# Fitting a nanobody to an acidic site on a NIPSNAP domain

A surface rich in glutamate poses a chemical problem. Carboxylates are well solvated, so a binder that covers them must make up for the water it displaces, while finding what nonpolar surface it can. The target here, a NIPSNAP domain-containing protein from Candidatus Thorarchaeota, presented such a site, built mostly from helices with a neighboring strand and loop. Nothing was measured: all structures and binding effects were computational predictions.

Target sequence: MAIYMLYRTKSKDEKSGELNELREEFEGIYKKYKVNIIGFWETADDPSEVYYISKYEDEADYKSTTDQLRSDERYAELTKKLEEVRLDFQAVKLTPLWIPE

Starting nanobody (VHH): QVQLQESGGGLVQAGGSLRLSCAASGTVSRISKMGWYRQAPGKEREFVATIKNFGTTEYADSVKGRFTISRDNAKNTVYLQMNSLKPEDTAVYYCAVQLFGSRRPGYWGQGTQVTVSS

Modelled complex:
């Protein structure tokens, strides 16, 4: 069963540039580990609030991928920087009911 | 769309100091780096300094140790502190903005004259 992770991050208003810089750096990490990013979005008219969705083939793929990310020193460094600028963070594990194609 | 307003500049004796400012407005969340370029008469525009949103800096070799770039992200303003100025620093200084995804600056200020007398 495919696993979708929905992430929401809200930063301080004056930190939206830093948030966008981090997004660009995280894209490099996700490419390195071949993480399937469905998309990365900002809230309309609020660049300090962003959402993204990653997809995994199953629970084992999710665990293996997140273990690899947590072992990466650059990923840890970027996560620490993210924690310094964010005000709010949510992660929701989703399983599909219907995926149109 | 980014708009840039430069200030600072002027005439100073060699060994003196000046501070340039550049305020950005518009779609400022899309800014990857802000910086300064300069152009002396009869020469091509050359890189001086840039700063990214988290404060990572880059300088041309000719200004390292003398010039300091800084940024106030709340005001979307970049500053260039120019110390130990030399006559060869005489140029028009341009504020420049590069957006995420671009390989070069896409927005430029009108330029401000810096003149260093011997």
């Amino acid at each position: 069963m495919a696993i979708y992770m929905l992430y929401r991050t809200k930063s301080k208003d004056e930190k939206s540039g830093e948030l966008n810089e981090l997004r660009e750096e995280f894209e490099g990490i996700y490419k390195k580990y071949k993480v399937n990013i469905i998309g990365f979005w900002e809230t309309a008219d609020d660049p300090s609030e962003v959402y993204y969705i990653s997809k995994y083939e199953d629970e084992a793929d999710y665990k293996s991928t997140t273990d690899q990310l947590r072992s990466d020193e650059r990923y840890a460094e970027l996560t620490k920087k993210l924690e310094e600028v964010r005000l709010d963070f949510q992660a929701v594990k989703l399983t599909p009911l219907w995926i149109p194609e | 769309q980014v708009q840039l307003q430069e200030s600072g500049g002027g005439l100073v004796q060699a060994g003196g100091s000046l501070r340039l400012s550049c305020a950005a407005s518009g779609t400022v969340s899309r800014i990857s780096k802000m910086g300064w370029y300069r152009q002396a008469p009869g020469k091509e525009r050359e890189f001086v300094a840039t700063i990214k949103n988290f404060g990572t800096t880059e300088y041309a070799d000719s200004v390292k140790g003398r010039f300091t770039i800084s940024r106030d992200n709340a005001k979307n303003t970049v500053y260039l502190q120019m110390n130990s100025l030399k006559p060869e620093d005489t140029a028009v200084y341009y504020c420049a903005v590069q957006l995420f995804g671009s390989r070069r600056p896409g927005y430029w200020g009108q330029g401000t004259q810096v003149t260093v007398s011997s």

Numbering is sequential along each chain and follows no antibody scheme. In the starting model, the binder's CDR1 placed S29 against target N20 and P47, and R30 formed a salt bridge with target E42. From CDR2, K52, N53 and F54 gathered around target E21, with F54 reaching to L22, K81 and V85. Framework N73 hydrogen-bonded to target E18, and F100 in CDR3 lay against target N20, E21 and E24.

Every mutation was on the binder. Each mutant was made from the best design so far, called the current lead, and compared with it.

## 1. N53S+G101E

The N53S+G101E mutant was predicted to bind far more weakly than the starting design. N53 had hydrogen-bonded to target E21 and the backbone of G17, while G101 in CDR3 had only grazed target E24. No reliable complex emerged for the mutant. Serine shortened a polar side chain and glutamate brought negative charge near E24, so either could have been responsible.

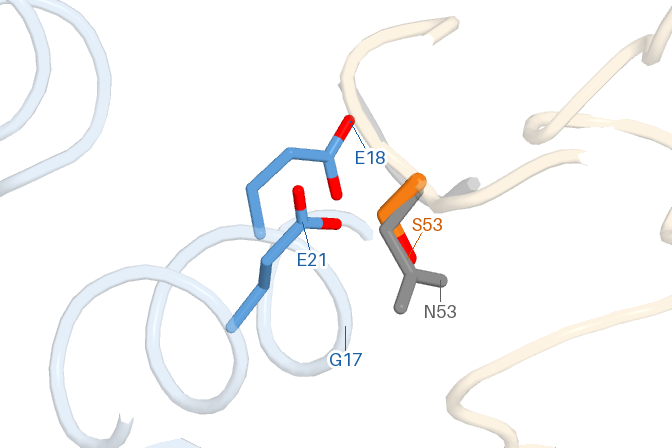
N53S near target G17, E18 and E21, with the old side chain gray, the new one orange and target residues blue. Each close-up shows one of several predicted models, with close polar atoms joined by dashes; some don't hold up in repeat predictions, and the text doesn't count them.

## 2. S29N

Applied to the current lead, S29N was about neutral for predicted binding. Asparagine kept the backbone hydrogen bond to target N20 and the contact with P47, adding packing against S16 and a hydrogen bond to E42. A new hydrogen bond may do no more than replace one with water. The lead was unchanged.

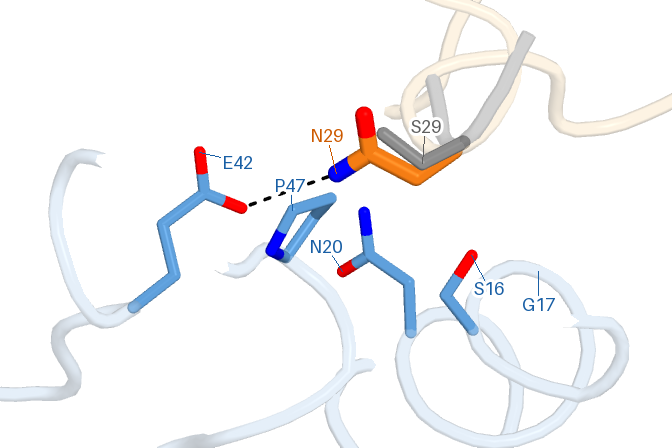
S29N near target S16, N20, E42 and P47.

## 3. K52R+F54D

Binding was computed for K52R+F54D, which hurt it severely. K52 had rested on target E21, and F54 on E18, E21, L22, K81 and V85, but the mutant could not be placed with confidence. Exchanging a ring for a carboxylate among glutamates was a plausible cause, although the arginine's effect was not separated.

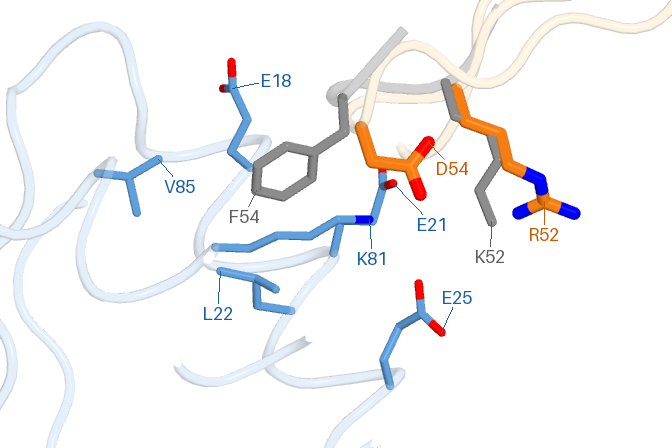
K52R+F54D laid onto the earlier pose, near target E18, E21, L22 and K81.

## 4. F54K

With the current lead as the baseline, F54K sharply lowered predicted affinity and left no dependable pose. A positive charge might seem suited to target E18 and E21. However, the phenyl ring had also covered target L22 and V85, and glutamate and lysine offer nonpolar methylene groups of their own. This patch appeared to need packing more than charge pairing.

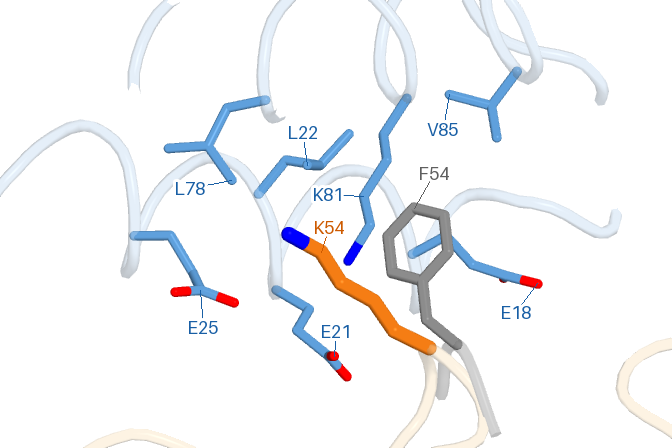
F54K laid onto the earlier pose, near target E18, E21, L22, K81 and V85.

## 5. K52H+F100D

Mutant K52H+F100D was predicted to be strongly affinity-lowering, and its placement was uncertain. Histidine replaced the long, cationic side chain on target E21, while aspartate replaced the ring on target N20, E21 and E24. Both changes probably made the binder less complementary to an acidic helix, in unknown proportions.

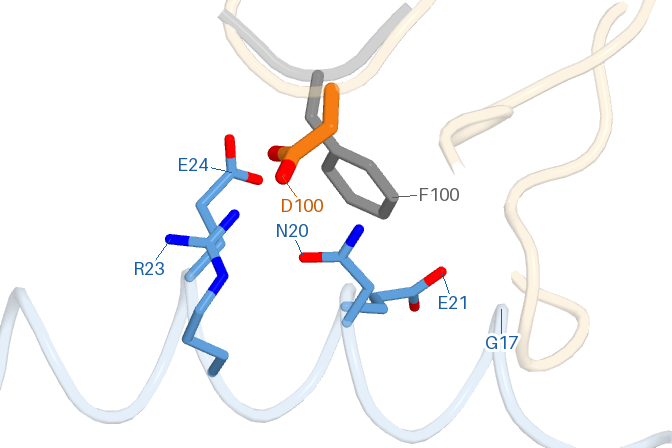
F100D laid onto the earlier pose, near target N20, E21 and E24.

## 6. F54V

Set against the current lead, the F54V mutant was expected to bind much more weakly. No trustworthy pose was found. Valine preserved nonpolar character, but it is short and branched, and probably could not span from target E18 and E21 to K81 and V85 as the ring had.

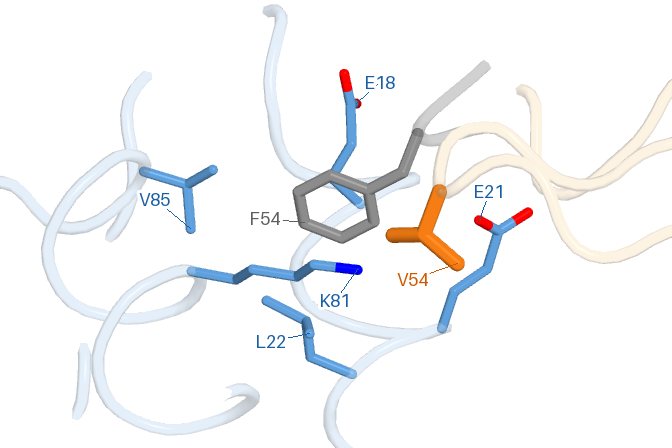
F54V near target E18, E21, L22, K81 and V85.

## 7. S29G

Introduced into the current lead, S29G favored binding in the prediction. Serine's contact with target P47 and its backbone hydrogen bond to N20 gave way to light touches on S16, G17 and P47. The gains came elsewhere: binder R30 now packed against target P47, the F54 backbone hydrogen-bonded to target E21, and F100 reached target G17.

Glycine's small size and backbone freedom may have let the loops settle better. S29G was carried forward, and later models of this lead showed a backbone hydrogen bond from G29 to target S16.

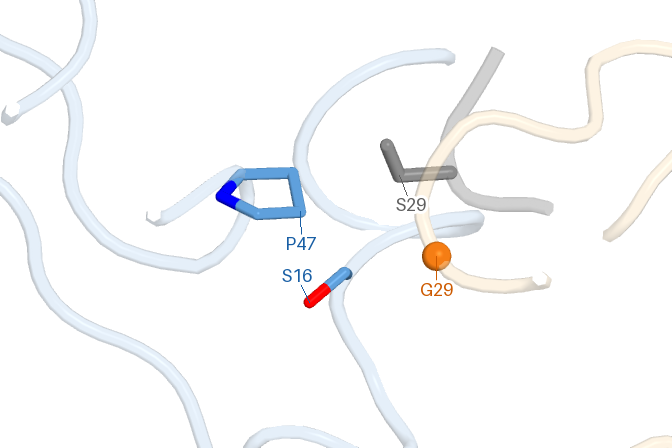
S29G near target S16 and P47.

## 8. N53S

Binding was modelled for N53S alone on the new lead, and the mutation hurt it. Serine still lay against target G17 and E18 and kept the backbone hydrogen bond to E21, but asparagine's side-chain bonds to G17 and E21 were gone. Serine may have been too small to offer anything in their place. The lead kept N53.

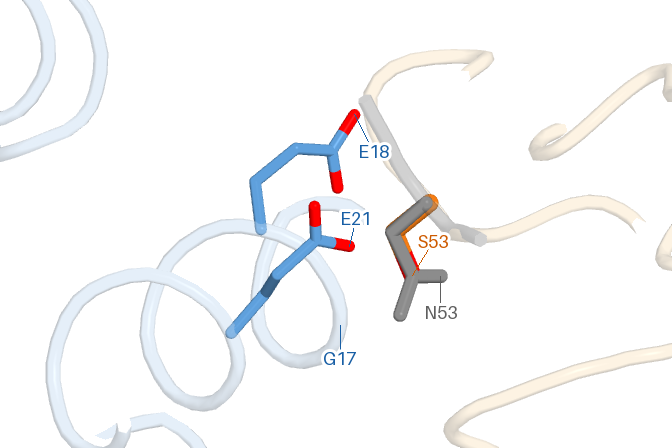
N53S near target G17, E18 and E21.

## 9. S32A+N53H

Relative to the current lead, S32A+N53H raised predicted affinity. Position 32 in CDR1 only brushed target E21, before and after. Histidine packed against target G17 and E18 and kept the backbone bond to E21, yet it too lacked asparagine's side-chain hydrogen bonds, which were evidently dispensable here. Binder F54 also lost touch with target V85.

These contacts did not explain the gain. A flat, polar ring may have covered the helix well at G17, but neither mutation was tested alone. Both were carried forward.

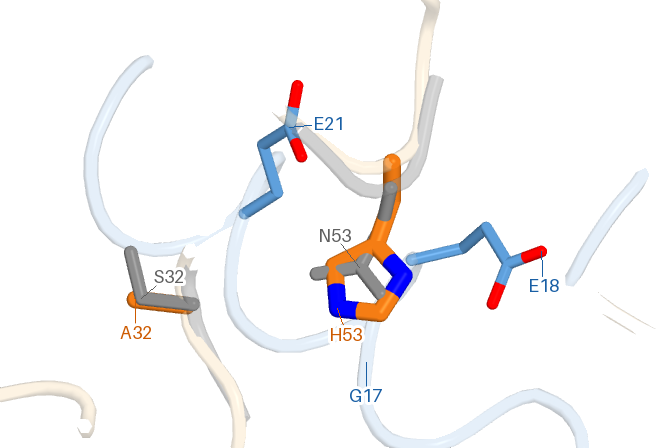
S32A+N53H near target G17, E18 and E21.

## 10. H53I

The H53I mutant was classed as strongly affinity-lowering by the prediction. Isoleucine retained histidine's contacts with target G17, E18 and E21, but binder N73 lost its hydrogen bond to E18. A branched, nonpolar side chain may have disturbed the polar surroundings of that glutamate. The lead kept H53.

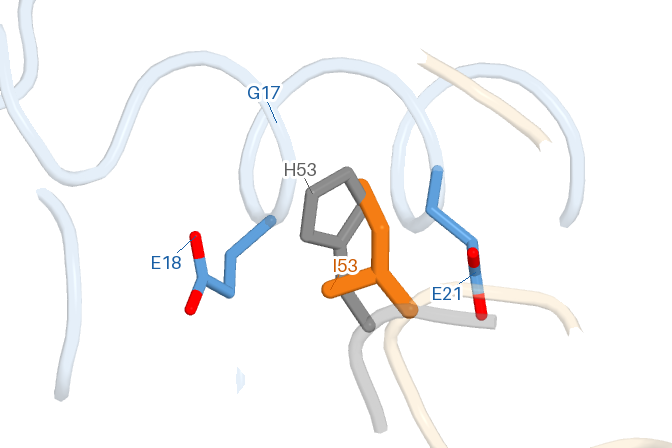
H53I near target G17, E18 and E21.

## 11. H53R+F100W

Compared with the current lead, the H53R+F100W mutant was predicted to bind far more weakly, with no convincing pose. H53 and F100 had both packed against target G17, and both replacements were larger. Crowding along the helix was possible, but could not be assigned to either residue.

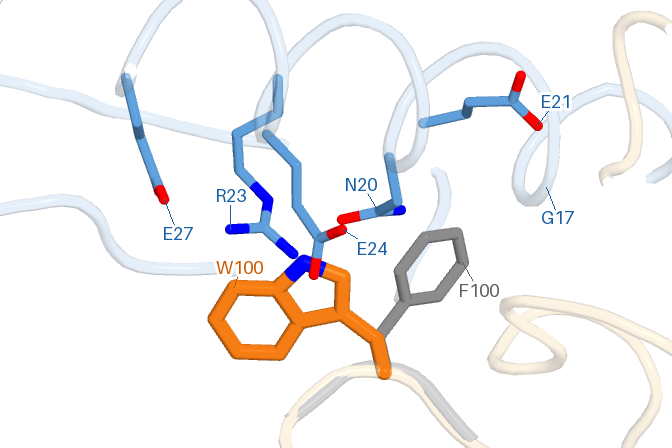
F100W laid onto the earlier pose, near target G17, N20, E21 and E24.

## 12. K52H+F54R

Applied to the current lead, K52H+F54R heavily disfavored predicted binding. The complex could not be modelled reliably. The pair removed the lysine from target E21 and put a cation where the ring had covered target E18, E21, L22 and K81. The result echoed F54K, although K52H may have contributed.

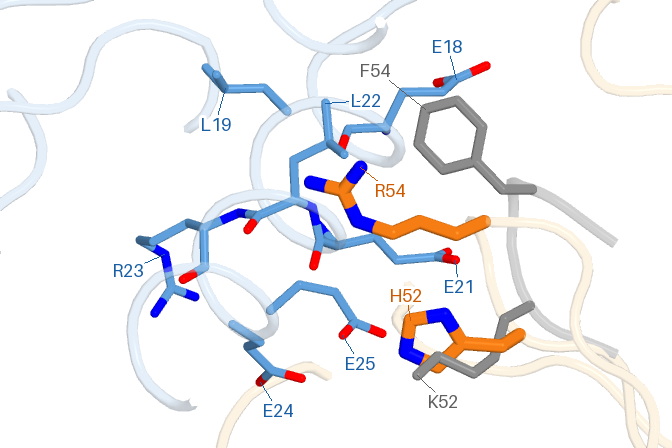
K52H+F54R laid onto the earlier pose, near target E18, E21 and L22.

## 13. G29R+F100I

Binding was computed for G29R+F100I, which weakened it greatly. Arginine kept the backbone bond to target S16, packed against D13 and P47, and formed salt bridges with D13 and D46. Binder K52 also gained a salt bridge with target E24. Isoleucine, however, touched only target N20, giving up the ring's contacts with G17, E21 and E24.

Exposed salt bridges often contribute little, and these did not offset whatever was lost with the ring, the glycine or both. The mutant was dropped.

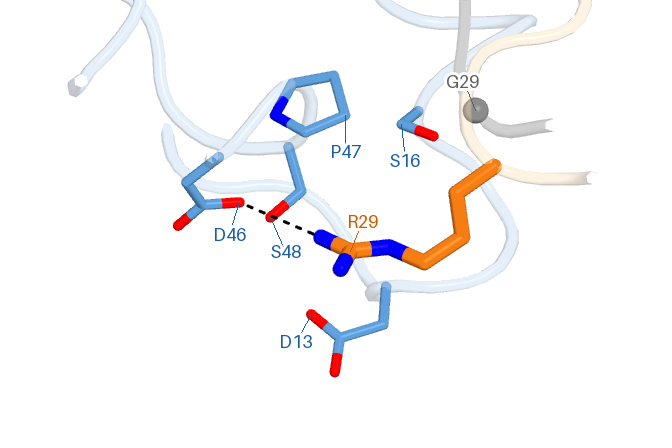
G29R near target D13, S16, D46 and P47.

## 14. R30M

Taking the current lead as the baseline, R30M lowered expected affinity by a large margin and gave no credible pose. Arginine had paired with target E42 and packed against P47. Methionine offered a long nonpolar chain but no charge, which suggested that the interaction with E42 mattered.

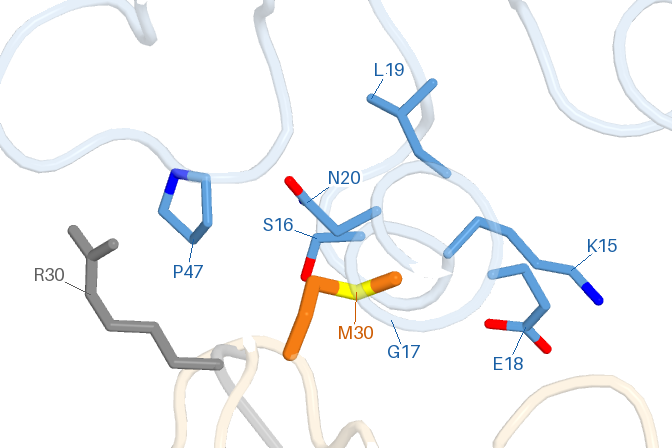
R30M laid onto the earlier pose, near target S16, N20 and P47.

## 15. G29H+R30K

Mutant G29H+R30K was predicted to be markedly affinity-lowering. Histidine packed against target S16 and P47 and hydrogen-bonded to E42, while its backbone bond shifted from S16 to N20. Lysine lost the salt bridge and the P47 packing, only skimming target N20 and E42. Binder H53 gained contact with target E21, and F100 lost target G17.

Keeping the positive charge did not preserve the salt bridge. Lysine may have lacked arginine's reach, or histidine may have competed for E42.

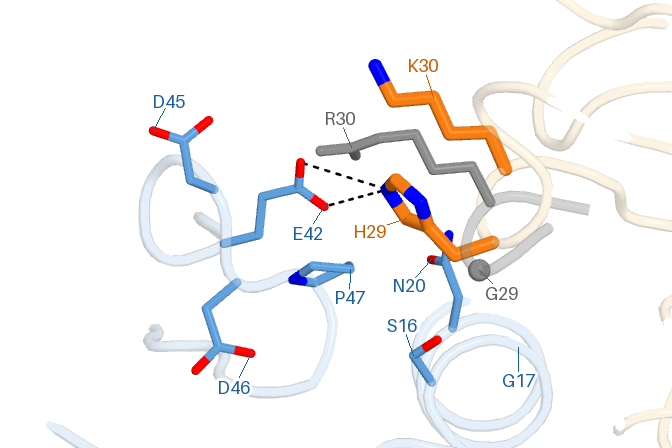
G29H+R30K near target S16, N20, E42 and P47.

## 16. F54M

Against the current lead, the F54M mutant was modelled as a much weaker binder. Methionine touched the same target residues, E18, E21, L22 and K81, and kept the backbone bond to E21. The contacts therefore did not account for the loss. One inference was that a rigid, flat ring packed better than a flexible chain.

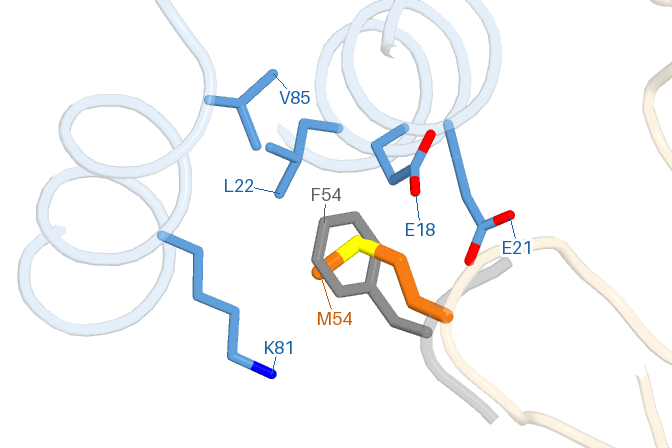
F54M near target E18, E21, L22 and K81.

## 17. R30H

Introduced into the current lead, R30H strongly disfavored binding in the prediction, and no secure pose remained. Histidine is shorter than arginine and mostly uncharged at neutral pH, so it was unlikely to sustain the salt bridge with target E42. This agreed with the methionine result.

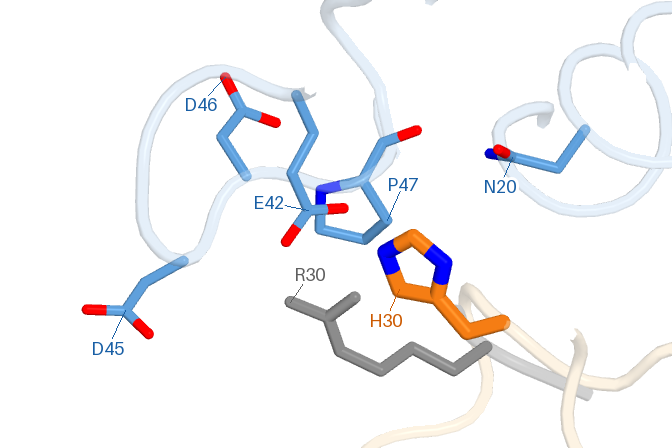
R30H laid onto the earlier pose, near target N20, E42 and P47.

## 18. F54L+F100Y

Binding was modelled for F54L+F100Y, which hurt it severely. Leucine kept its contacts with target E18, E21 and L22 but lost K81. Tyrosine still packed against target N20 and E24, while hydrogen bonds to the backbone of G17 and E21 replaced the packing there. Loss of the ring at 54 fitted the earlier pattern, but the hydroxyl's effect was not isolated. Neither mutation was kept.

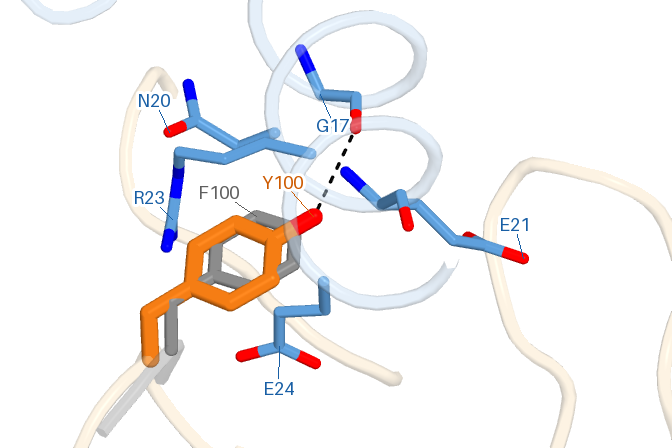
F100Y near target G17, N20, E21 and E24.

## What the target wanted from a binder

The best design was the lead from mutant 9, carrying S29G+S32A+N53H. It was predicted to bind far better than the start, with moderate confidence in the modelled interface.

Final nanobody: QVQLQESGGGLVQAGGSLRLSCAASGTVGRIAKMGWYRQAPGKEREFVATIKHFGTTEYADSVKGRFTISRDNAKNTVYLQMNSLKPEDTAVYYCAVQLFGSRRPGYWGQGTQVTVSS

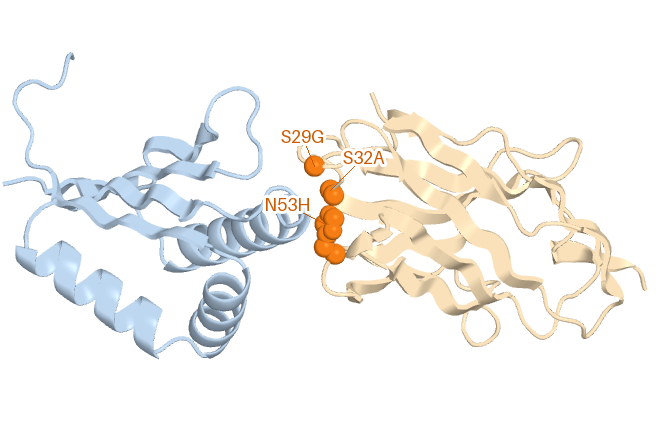
The final complex, with the target pale blue, the binder pale orange and side chains differing from the start as orange spheres.

The predictions most clearly favored keeping binder R30, paired with target E42 and packed against P47, and binder F54, spread across target E18, E21, L22 and K81. Uncharged replacements at 30 fared badly, as did aliphatic or charged ones at 54. Binder K52 and F100 lay on the helix around target E21 and also seemed worth keeping, although they were only ever changed alongside other residues.

At binder position 29, the predictions favored glycine beside target S16. At 53, they favored the flat, polar histidine, together with A32, over asparagine, and disfavored serine and isoleucine. The hydrogen bond from binder N73 to target E18 appeared worth preserving.

Overall, the models favored aromatic packing along the acidic helix and a well-placed arginine at E42. They argued against trading those rings for charges, or choosing a mutation merely because it added hydrogen bonds or salt bridges.